# Nanobody variants against a bacterial DUF2780 domain-containing protein

Target, the DUF2780 domain-containing protein: MELIETLVSQLGVDNDQAKGGAGLLFKMVKDKLAGGEFSQIVDKVPEVEDMISAAPDVDGGDGGLMGSIGGLMGSLGGNAGALGTLASLAGGFDKLGLDKGMVSKFIPVVIQFVRDKGGDDLMALVQKVFSGDS

Starting nanobody (the binder), numbered sequentially: QVQLQESGGGLVQAGGSLRLSCAASGNIFLYPSEGWYRQAPGKEREFVAGITVGDRTYYADSVKGRFTISRDNAKNTVYLQMNSLKPEDTAVYYCAVLRSFDFGRRSGSDYWGQGTQVTVSS

This is the structural model for those sequences.
């Protein structure tokens, strides 16, 4: 899968980490978008459902979040909405054995993949979730 | 929105060095790549150097070994160190924030700076 290969090659993660991390991001997109909007993504990228199924369960694993807030604020350029988005994903990335800073590195790769599959309209749906505008 | 501001251009003798800076603001974490391009008078804008979110770096053949791209994520700033400058390097240099890992691809969604002049005298 092109997305998994790009994540592995660009970020140095293994295949399970790439699939699980992408799954967490698409699970958030599914949770934030209206069902009709998310269906547009699945129509163009049916693999999304498989990736979501591979995502780890995050039943309240928020340990270390307080220690990460300062670093996340710097990465986001002070965007408080995007900070909330990145913080909610950090626990799931930790379960995958990924540094919490990897959330911000996964996001542009996922957005580019969605654009490649579904064009600027589909990209805009996903981008608004990660920018905190959903 | 992303805003970009280049600095560090100027006049330099052949064999000299310059360091260009590109300060970025806005939601730059939404983009996979940043790069430097240049345009000489009467020529098309061409790729010079690029850096991805994964810190992979890429260079045009004409600048390999002489130019180095780097990034300071804490300052949201990308640099281009230009050594062993030649008169052929004379151009306006633009930084860009790109929607693609393909540095040859143009997109209406890319953001560009205003450019900074580099002039290399013989």
């Amino acid at each position: 899968m092109e997305l998994i290969e790009t994540l592995v090659s660009q970020l140095g993660v293994d295949n399970d980490q790439a699939k699980g991390g992408a799954g967490l991001l698409f699970k958030m997109v599914k949770d934030k978008l209206a069902g009709g909007e998310f269906s547009q993504i699945v129509d163009k990228v049916p693999e999304v459902e498989d990736m979501i199924s591979a995502a780890p369960d995050v039943d309240g694993g928020d340990g270390g979040l307080m220690g990460s807030i300062g670093g996340l604020m710097g990465s986001l350029g002070g965007n408080a909405g995007a900070l909330g988005t990145l913080a909610s994903l950090a626990g799931g990335f930790d379960k995958l054995g990924l540094d919490k800073g990897m959330v911000s590195k996964f996001i542009p790769v996922v957005i580019q993949f969605v654009r490649d599959k579904g064009g600027d309209d589909l990209m805009a749906l996903v981008q608004k979730v990660f920018s905190g505008d959903s | 929105q992303v805003q970009l501001q280049e600095s560090g251009g100027g006049l330099v003798q052949a064999g000299g060095s310059l360091r260009l800076s590109c300060a970025a603001s806005g939601n730059i974490f939404l983009y996979p790549s940043e790069g430097w391009y240049r345009q000489a008078p009467g020529k098309e804008r061409e790729f010079v150097a690029g850096i991805t979110v994964g810190d992979r770096t890429y260079y045009a053949d004409s600048v390999k070994g002489r130019f180095t791209i780097s990034r300071d994520n804490a300052k949201n700033t990308v640099y281009l160190q230009m050594n062993s400058l030649k008169p052929e390097d004379t151009a306006v240099y633009y930084c860009a924030v790109l929607r693609s890992f393909d540095f040859g691809r143009r997109s209406g969604s890319d953001y560009w700076g205003q450019g900074t002049q580099v002039t290399v005298s013989s």

All structures and binding effects described here were computed, and none should be taken as an experimental result.

## 1. P32L+V53L+S100T

In the starting binder, P32 in CDR1 rested on target P108, V53 in CDR2 lay against target K105 and P108, and S100 in CDR3 grazed target Q112. With all three replaced, the variant was predicted to bind far worse. No reliable complex emerged. Two edits enlarged side chains facing P108, which suggested crowding, although this variant could not separate their effects.

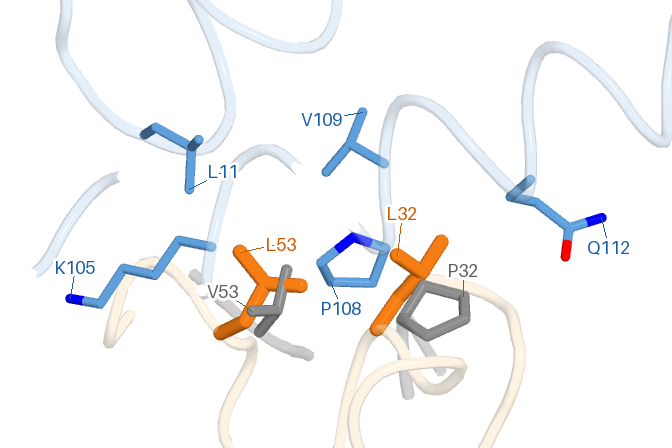
Binder edits V53L and P32L near target K105, P108 and Q112, with old side chains gray, new ones orange and target residues blue. Here and below, any dashes link polar atoms that lie close in one sampled model; the discussion ignores those that don't recur across predictions.

## 2. V53F+G54Y+R105T

Binder V53 contacted target K105 and P108, while G54 brushed target Q10 and L11. In CDR3, binder R105 formed a salt bridge with target D116 but also lay near the like-charged target R115. The combination was far inferior by the score. Its placement was uncertain, and either the added aromatic bulk or the removal of the salt bridge could have contributed.

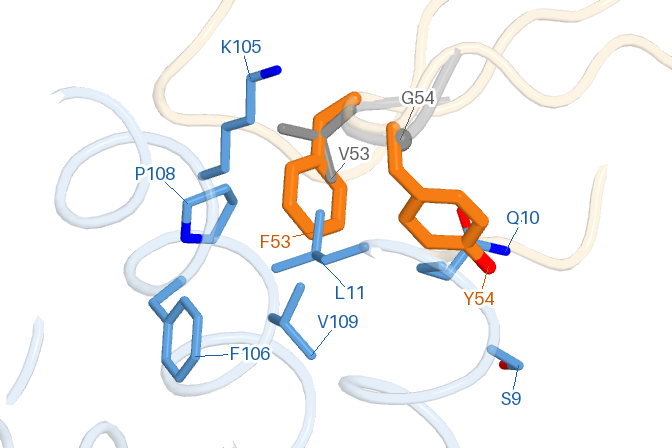
V53F and G54Y, laid onto the earlier design's pose, near target Q10, L11, K105 and P108.

## 3. P32Y

The binder proline resting on target P108 was next changed alone. Tyrosine was predicted to diminish binding sharply. The model found no dependable binding arrangement. A large aromatic ring may not have fitted against the target helix, and losing proline may also have loosened CDR1.

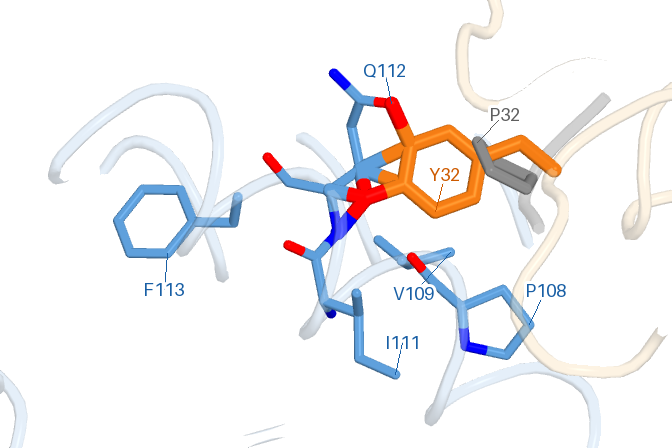
P32Y near target P108, V109 and Q112.

## 4. R56I

Binder R56 in CDR2 hydrogen-bonded to the backbone of target S9. The isoleucine variant was predicted to bind more tightly and became the baseline. I56 packed against target Q10 instead. A compact nonpolar group lying along the glutamine's side chain probably suited this spot better than a flexible arginine held by an exposed hydrogen bond.

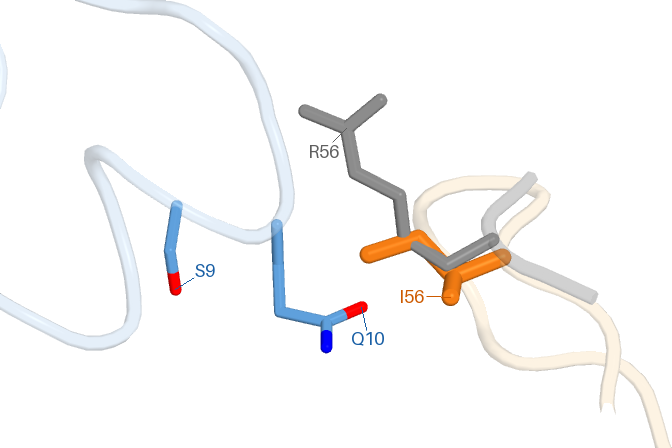
R56I beside target S9 and Q10.

## 5. L30I+R99T+S107T

Binder L30 in CDR1 lay against target I111 and Q127. In CDR3, R99 contacted target R115 and M123 and hydrogen-bonded to target Q127, while S107 hydrogen-bonded to target R115. Together the edits were expected to reduce affinity. I30 kept the leucine's partners, but T99 only skimmed target Q112 and R115, and T107 touched R115 without a hydrogen bond. The lost polar contacts offered a possible explanation, though no single edit could be blamed.

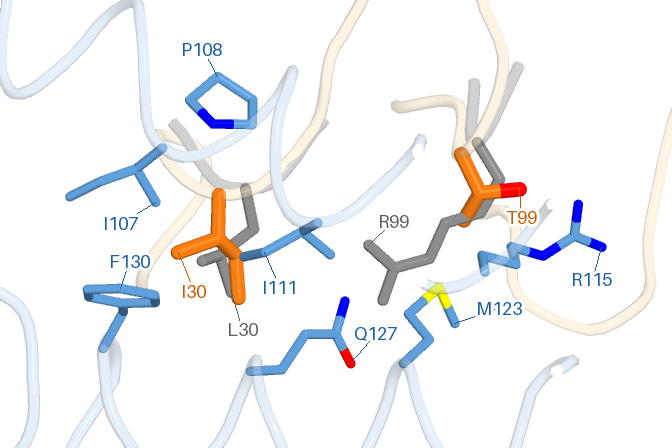
L30I and R99T near target I111, R115, M123 and Q127.

## 6. L30T

Threonine alone replaced the binder leucine that contacted target I111 and Q127. This variant was predicted to bind worse. T30 kept both partners and added a hydrogen bond to Q127, while binder R99 lost its bond to that residue and binder F29 reached target S131. The new bond thus seemed merely to replace another, at the cost of nonpolar cover for I111.

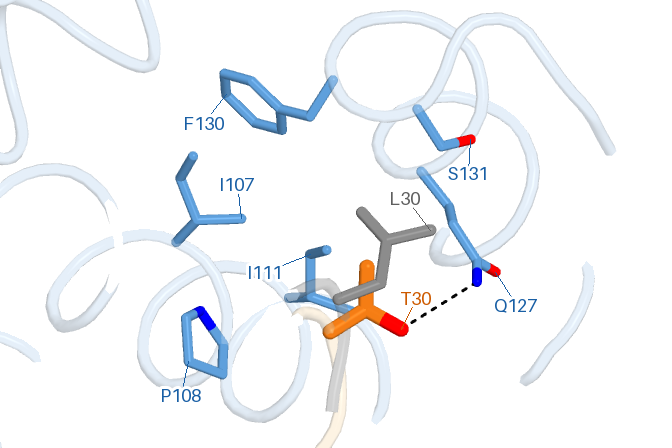
L30T near target I111, Q127 and S131.

## 7. V53P

Proline was placed in CDR2, where binder V53 sat against target K105 and P108. The result was greatly inferior by the score. No trustworthy pose was obtained. Because proline is close to valine in size, its constrained backbone and different shape were likelier causes than bulk.

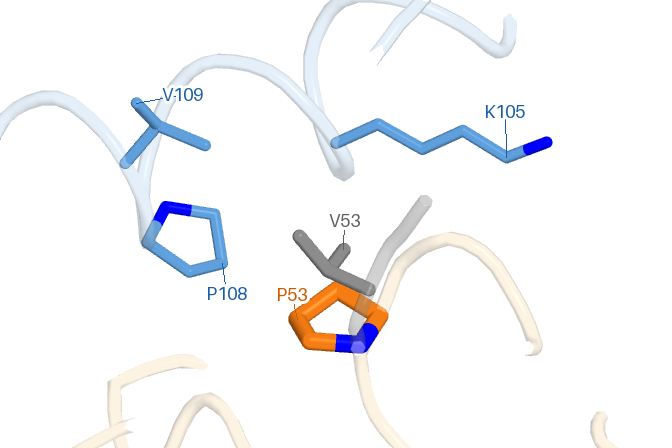
V53P facing target K105, P108 and V109.

## 8. V53L

The same binder valine, on target K105 and P108, was changed to leucine, now without accompanying edits. The variant was predicted to bind much more weakly. It could not be placed on the target with confidence. Since even this conservative edit was costly, the site appeared to need the short, branched shape of valine as well as its hydrophobicity.

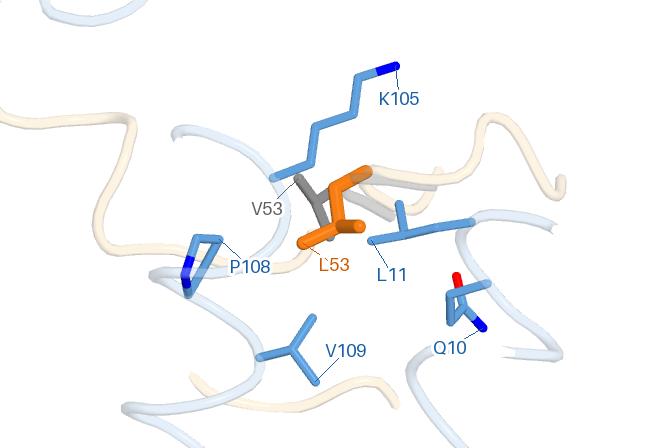
V53L near target Q10, K105 and P108.

## 9. G26F

Binder G26, at the start of CDR1, made only glancing contact with target L76. Phenylalanine was expected to reduce affinity substantially. F26 found no stable partner, binder F29 lost target I107, and binder L30 lost target I111 and Q127. Glycine may have allowed a backbone conformation that seated the rest of the loop.

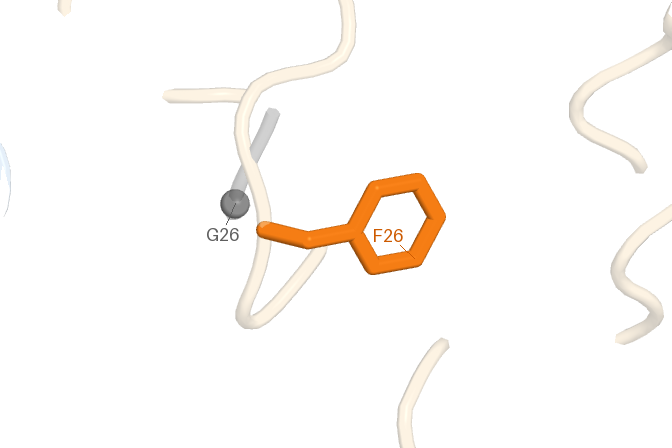
G26F, with no target residue near enough to be drawn.

## 10. L30G

This edit removed the binder side chain lying against target I111 and Q127. It was predicted to diminish binding. G30 hardly reached target P108 and I111, and a contact gained between binder F101 and target V109 did not compensate. As with threonine, the likely cost was the loss of leucine's nonpolar surface.

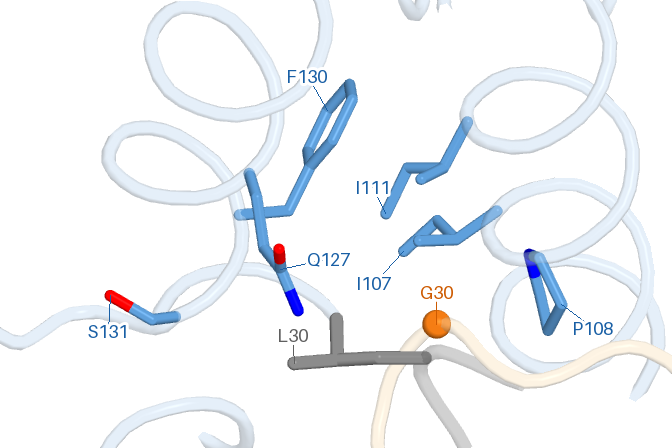
L30G near target P108, I111 and Q127.

## 11. N27L

Binder N27 in CDR1 hydrogen-bonded to N79 in a target loop. Leucine was predicted to boost binding, and the edit joined R56I in the baseline. L27 packed against target N79 and S131. As at position 56, covering a polar residue with an aliphatic side chain seemed worth more than a hydrogen bond that water could readily replace.

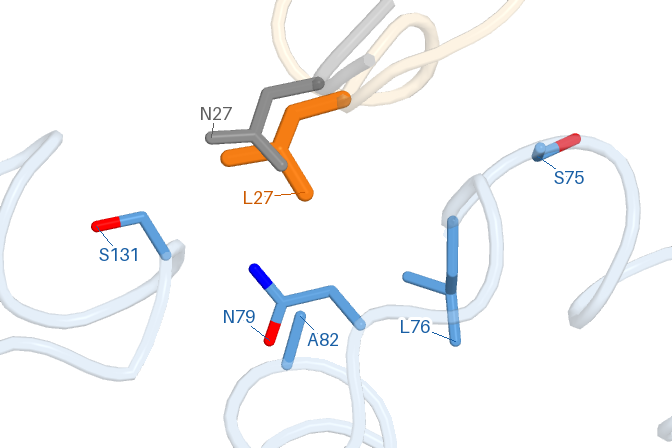
N27L near target L76, N79 and S131.

## 12. L27N+I56K+G108E

Binder L27 contacted target N79 and S131, I56 rested on target Q10, and G108 in CDR3 had no consistent partner. The variant was inferior by the score. N27 only brushed S131, and binder F29 lost target L76. K56 still lay against Q10, and E108 made no lasting contact. Undoing the favorable leucine edit plausibly explained part of the decline, but the charged residues were not tested separately.

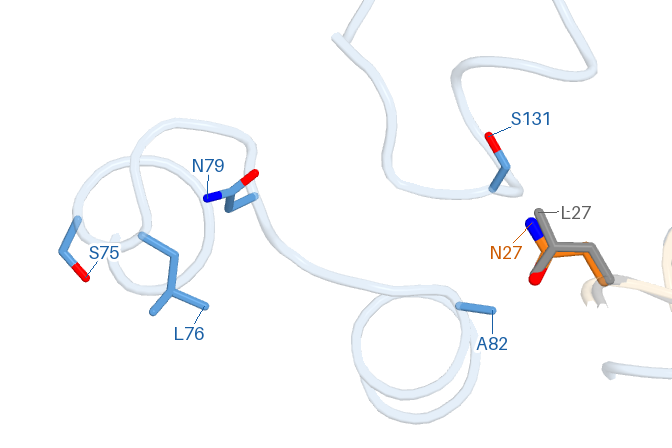
L27N near target L76, N79 and S131.

## 13. E34T+R99A+F101L

Binder E34 in CDR1 had no stable target contact. In CDR3, R99 lay against target R115 and M123 and hydrogen-bonded to target Q127, while F101 covered target T6, Q10 and Q112. The combination was expected to enhance affinity, and all three edits entered the baseline.

T34 remained without a partner, A99 kept M123, and L101 kept Q10 and Q112. Elsewhere, binder Y31 gained a hydrogen bond to Q127 and binder S109 met M123, while binder L27 lost target S131. Removing the arginine may have relieved repulsion from R115 and made room for neighboring residues. Credit could not be assigned, however, and R99T had earlier removed that charge within an unfavorable combination.

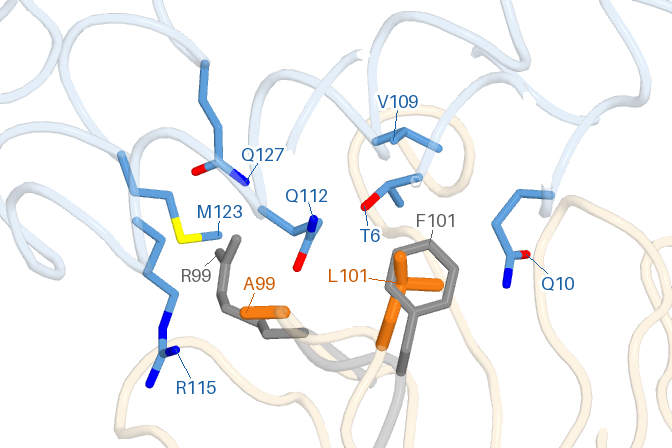
F101L and R99A near target Q10, Q112, R115, M123 and Q127.

## 14. P32L

In the new baseline, binder P32 contacted target P108 and Q112. Leucine was predicted to bind far worse. L32 kept both partners and added target V109, while binder L27 and F29 reached target S131 and S104, respectively. However, binder Y31 lost its bond to target Q127, and binder T52 and V53 lost their packing on target Q10 and P108. The larger residue appeared to gain local contact by displacing its neighbors, including those in CDR2.

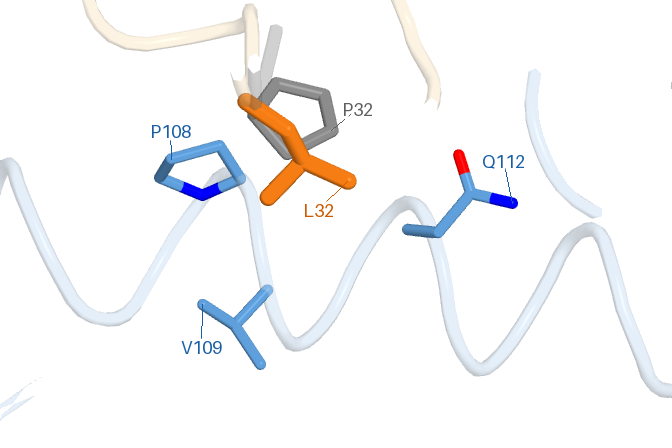
P32L against target P108, V109 and Q112.

## 15. R106K

Binder R106 in CDR3 had no persistent contact with the target. The lysine variant was predicted to bind about equally well and was not carried forward. K106 only grazed target R115, consistent with a peripheral position where exchanging one positive residue for another mattered little.

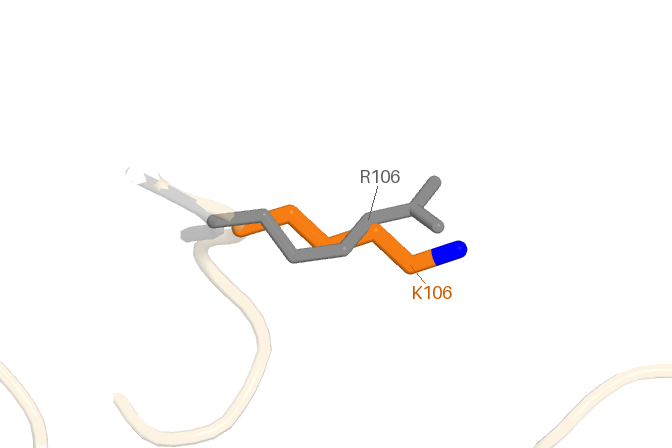
R106K, with no target residue within drawing range.

## 16. S107D

Aspartate replaced the binder serine that hydrogen-bonded to target R115. Predicted affinity was essentially unchanged, so the baseline kept serine. D107 formed a salt bridge with R115. The attraction may have been offset by the cost of stripping water from the charged groups.

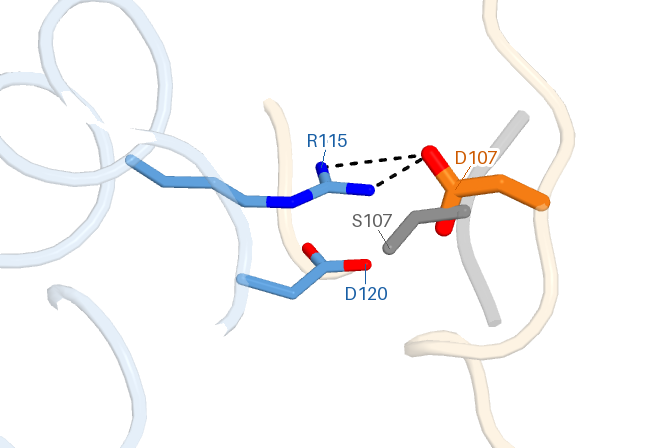
S107D near target R115 and D120.

## 17. F29Y+P32E+L101M

Binder F29 in CDR1 occupied a hydrophobic patch formed by target L76, A82, L86 and I107. Binder P32 contacted target P108 and Q112, and L101 contacted target Q10 and Q112. The variant was predicted to bind far more weakly. No credible pose remained. Losing the proline was a likely contributor, given the single edits at that position, and a hydroxyl in the nonpolar patch may have added to the cost.

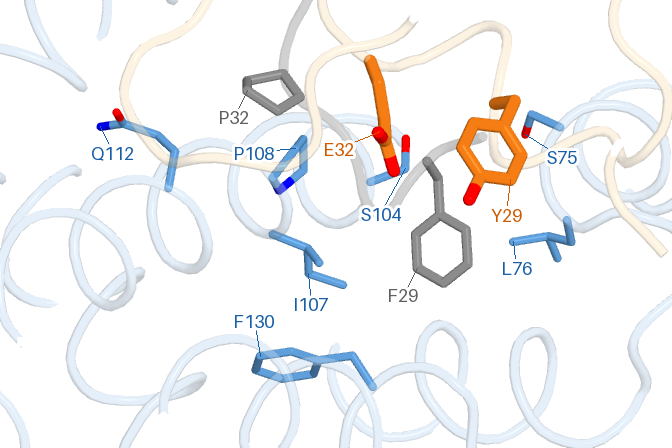
F29Y and P32E, superimposed on the earlier design's pose, near target L76, I107, P108 and Q112.

## 18. G54D

Binder G54 in CDR2 lightly touched target Q10 and L11. Aspartate was expected to reduce affinity greatly. The complex could not be modelled reliably, so no contacts explained the result. There may have been little room for a side chain, or the loop may have needed glycine's flexibility; either would also fit the variant containing G54Y.

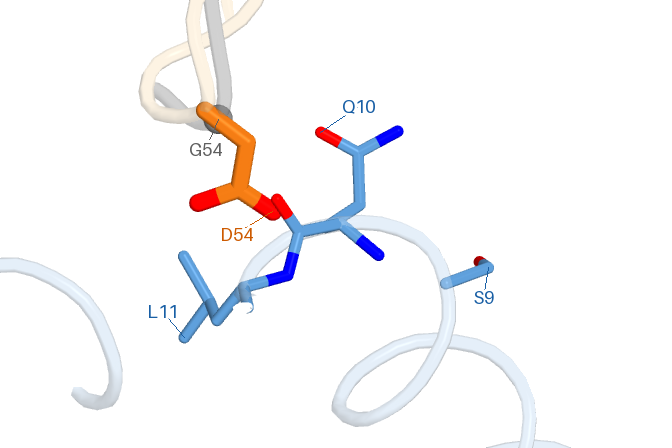
G54D, laid onto the earlier design's pose, near target S9, Q10 and L11.

## Final design and target preferences

The best design was variant 13, carrying N27L+E34T+R56I+R99A+F101L. It was predicted to bind far better than the starting nanobody, and its interface was modelled with confidence.

Final sequence: QVQLQESGGGLVQAGGSLRLSCAASGLIFLYPSTGWYRQAPGKEREFVAGITVGDITYYADSVKGRFTISRDNAKNTVYLQMNSLKPEDTAVYYCAVLASLDFGRRSGSDYWGQGTQVTVSS

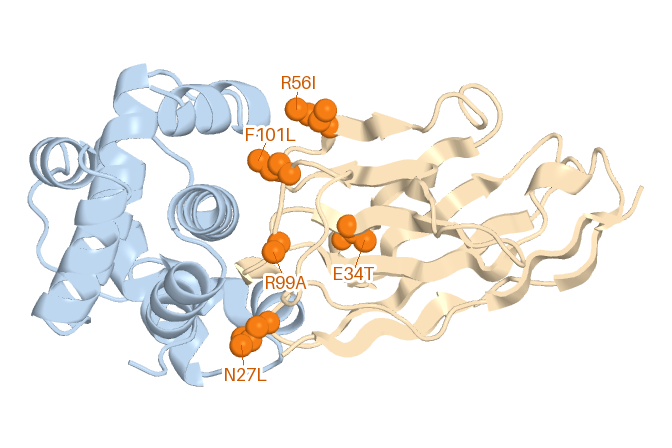
The final complex, with the target pale blue, the binder pale orange and the side chains that differ from the start as orange spheres.

The predictions favored a close-fitting, largely nonpolar binder surface. In CDR1, F29 filled the patch around target L76, A82, L86 and I107, and position 30 favored leucine over smaller residues against target I111 and Q127. Binder G26 and I28 made backbone hydrogen bonds to target G77 and S75, and Y31 bonded to Q127. Compact P32 and V53 met target P108, while binder T52 hydrogen-bonded to target Q10.

Aliphatic side chains were preferred at binder positions 27 and 56, over the polar target residues N79 and Q10. In CDR3, A99 on target M123 and L101 on target Q10 and Q112 were favored only as a set with T34. Binder R105 retained its salt bridge to target D116, and either serine or aspartate served at position 107 opposite target R115.

The predictions argued most strongly against replacing binder P32 or V53, or adding side chains at G26 or G54, despite the glycines' slight side contacts with the target. An added hydrogen bond or salt bridge was not in itself enough to improve predicted binding.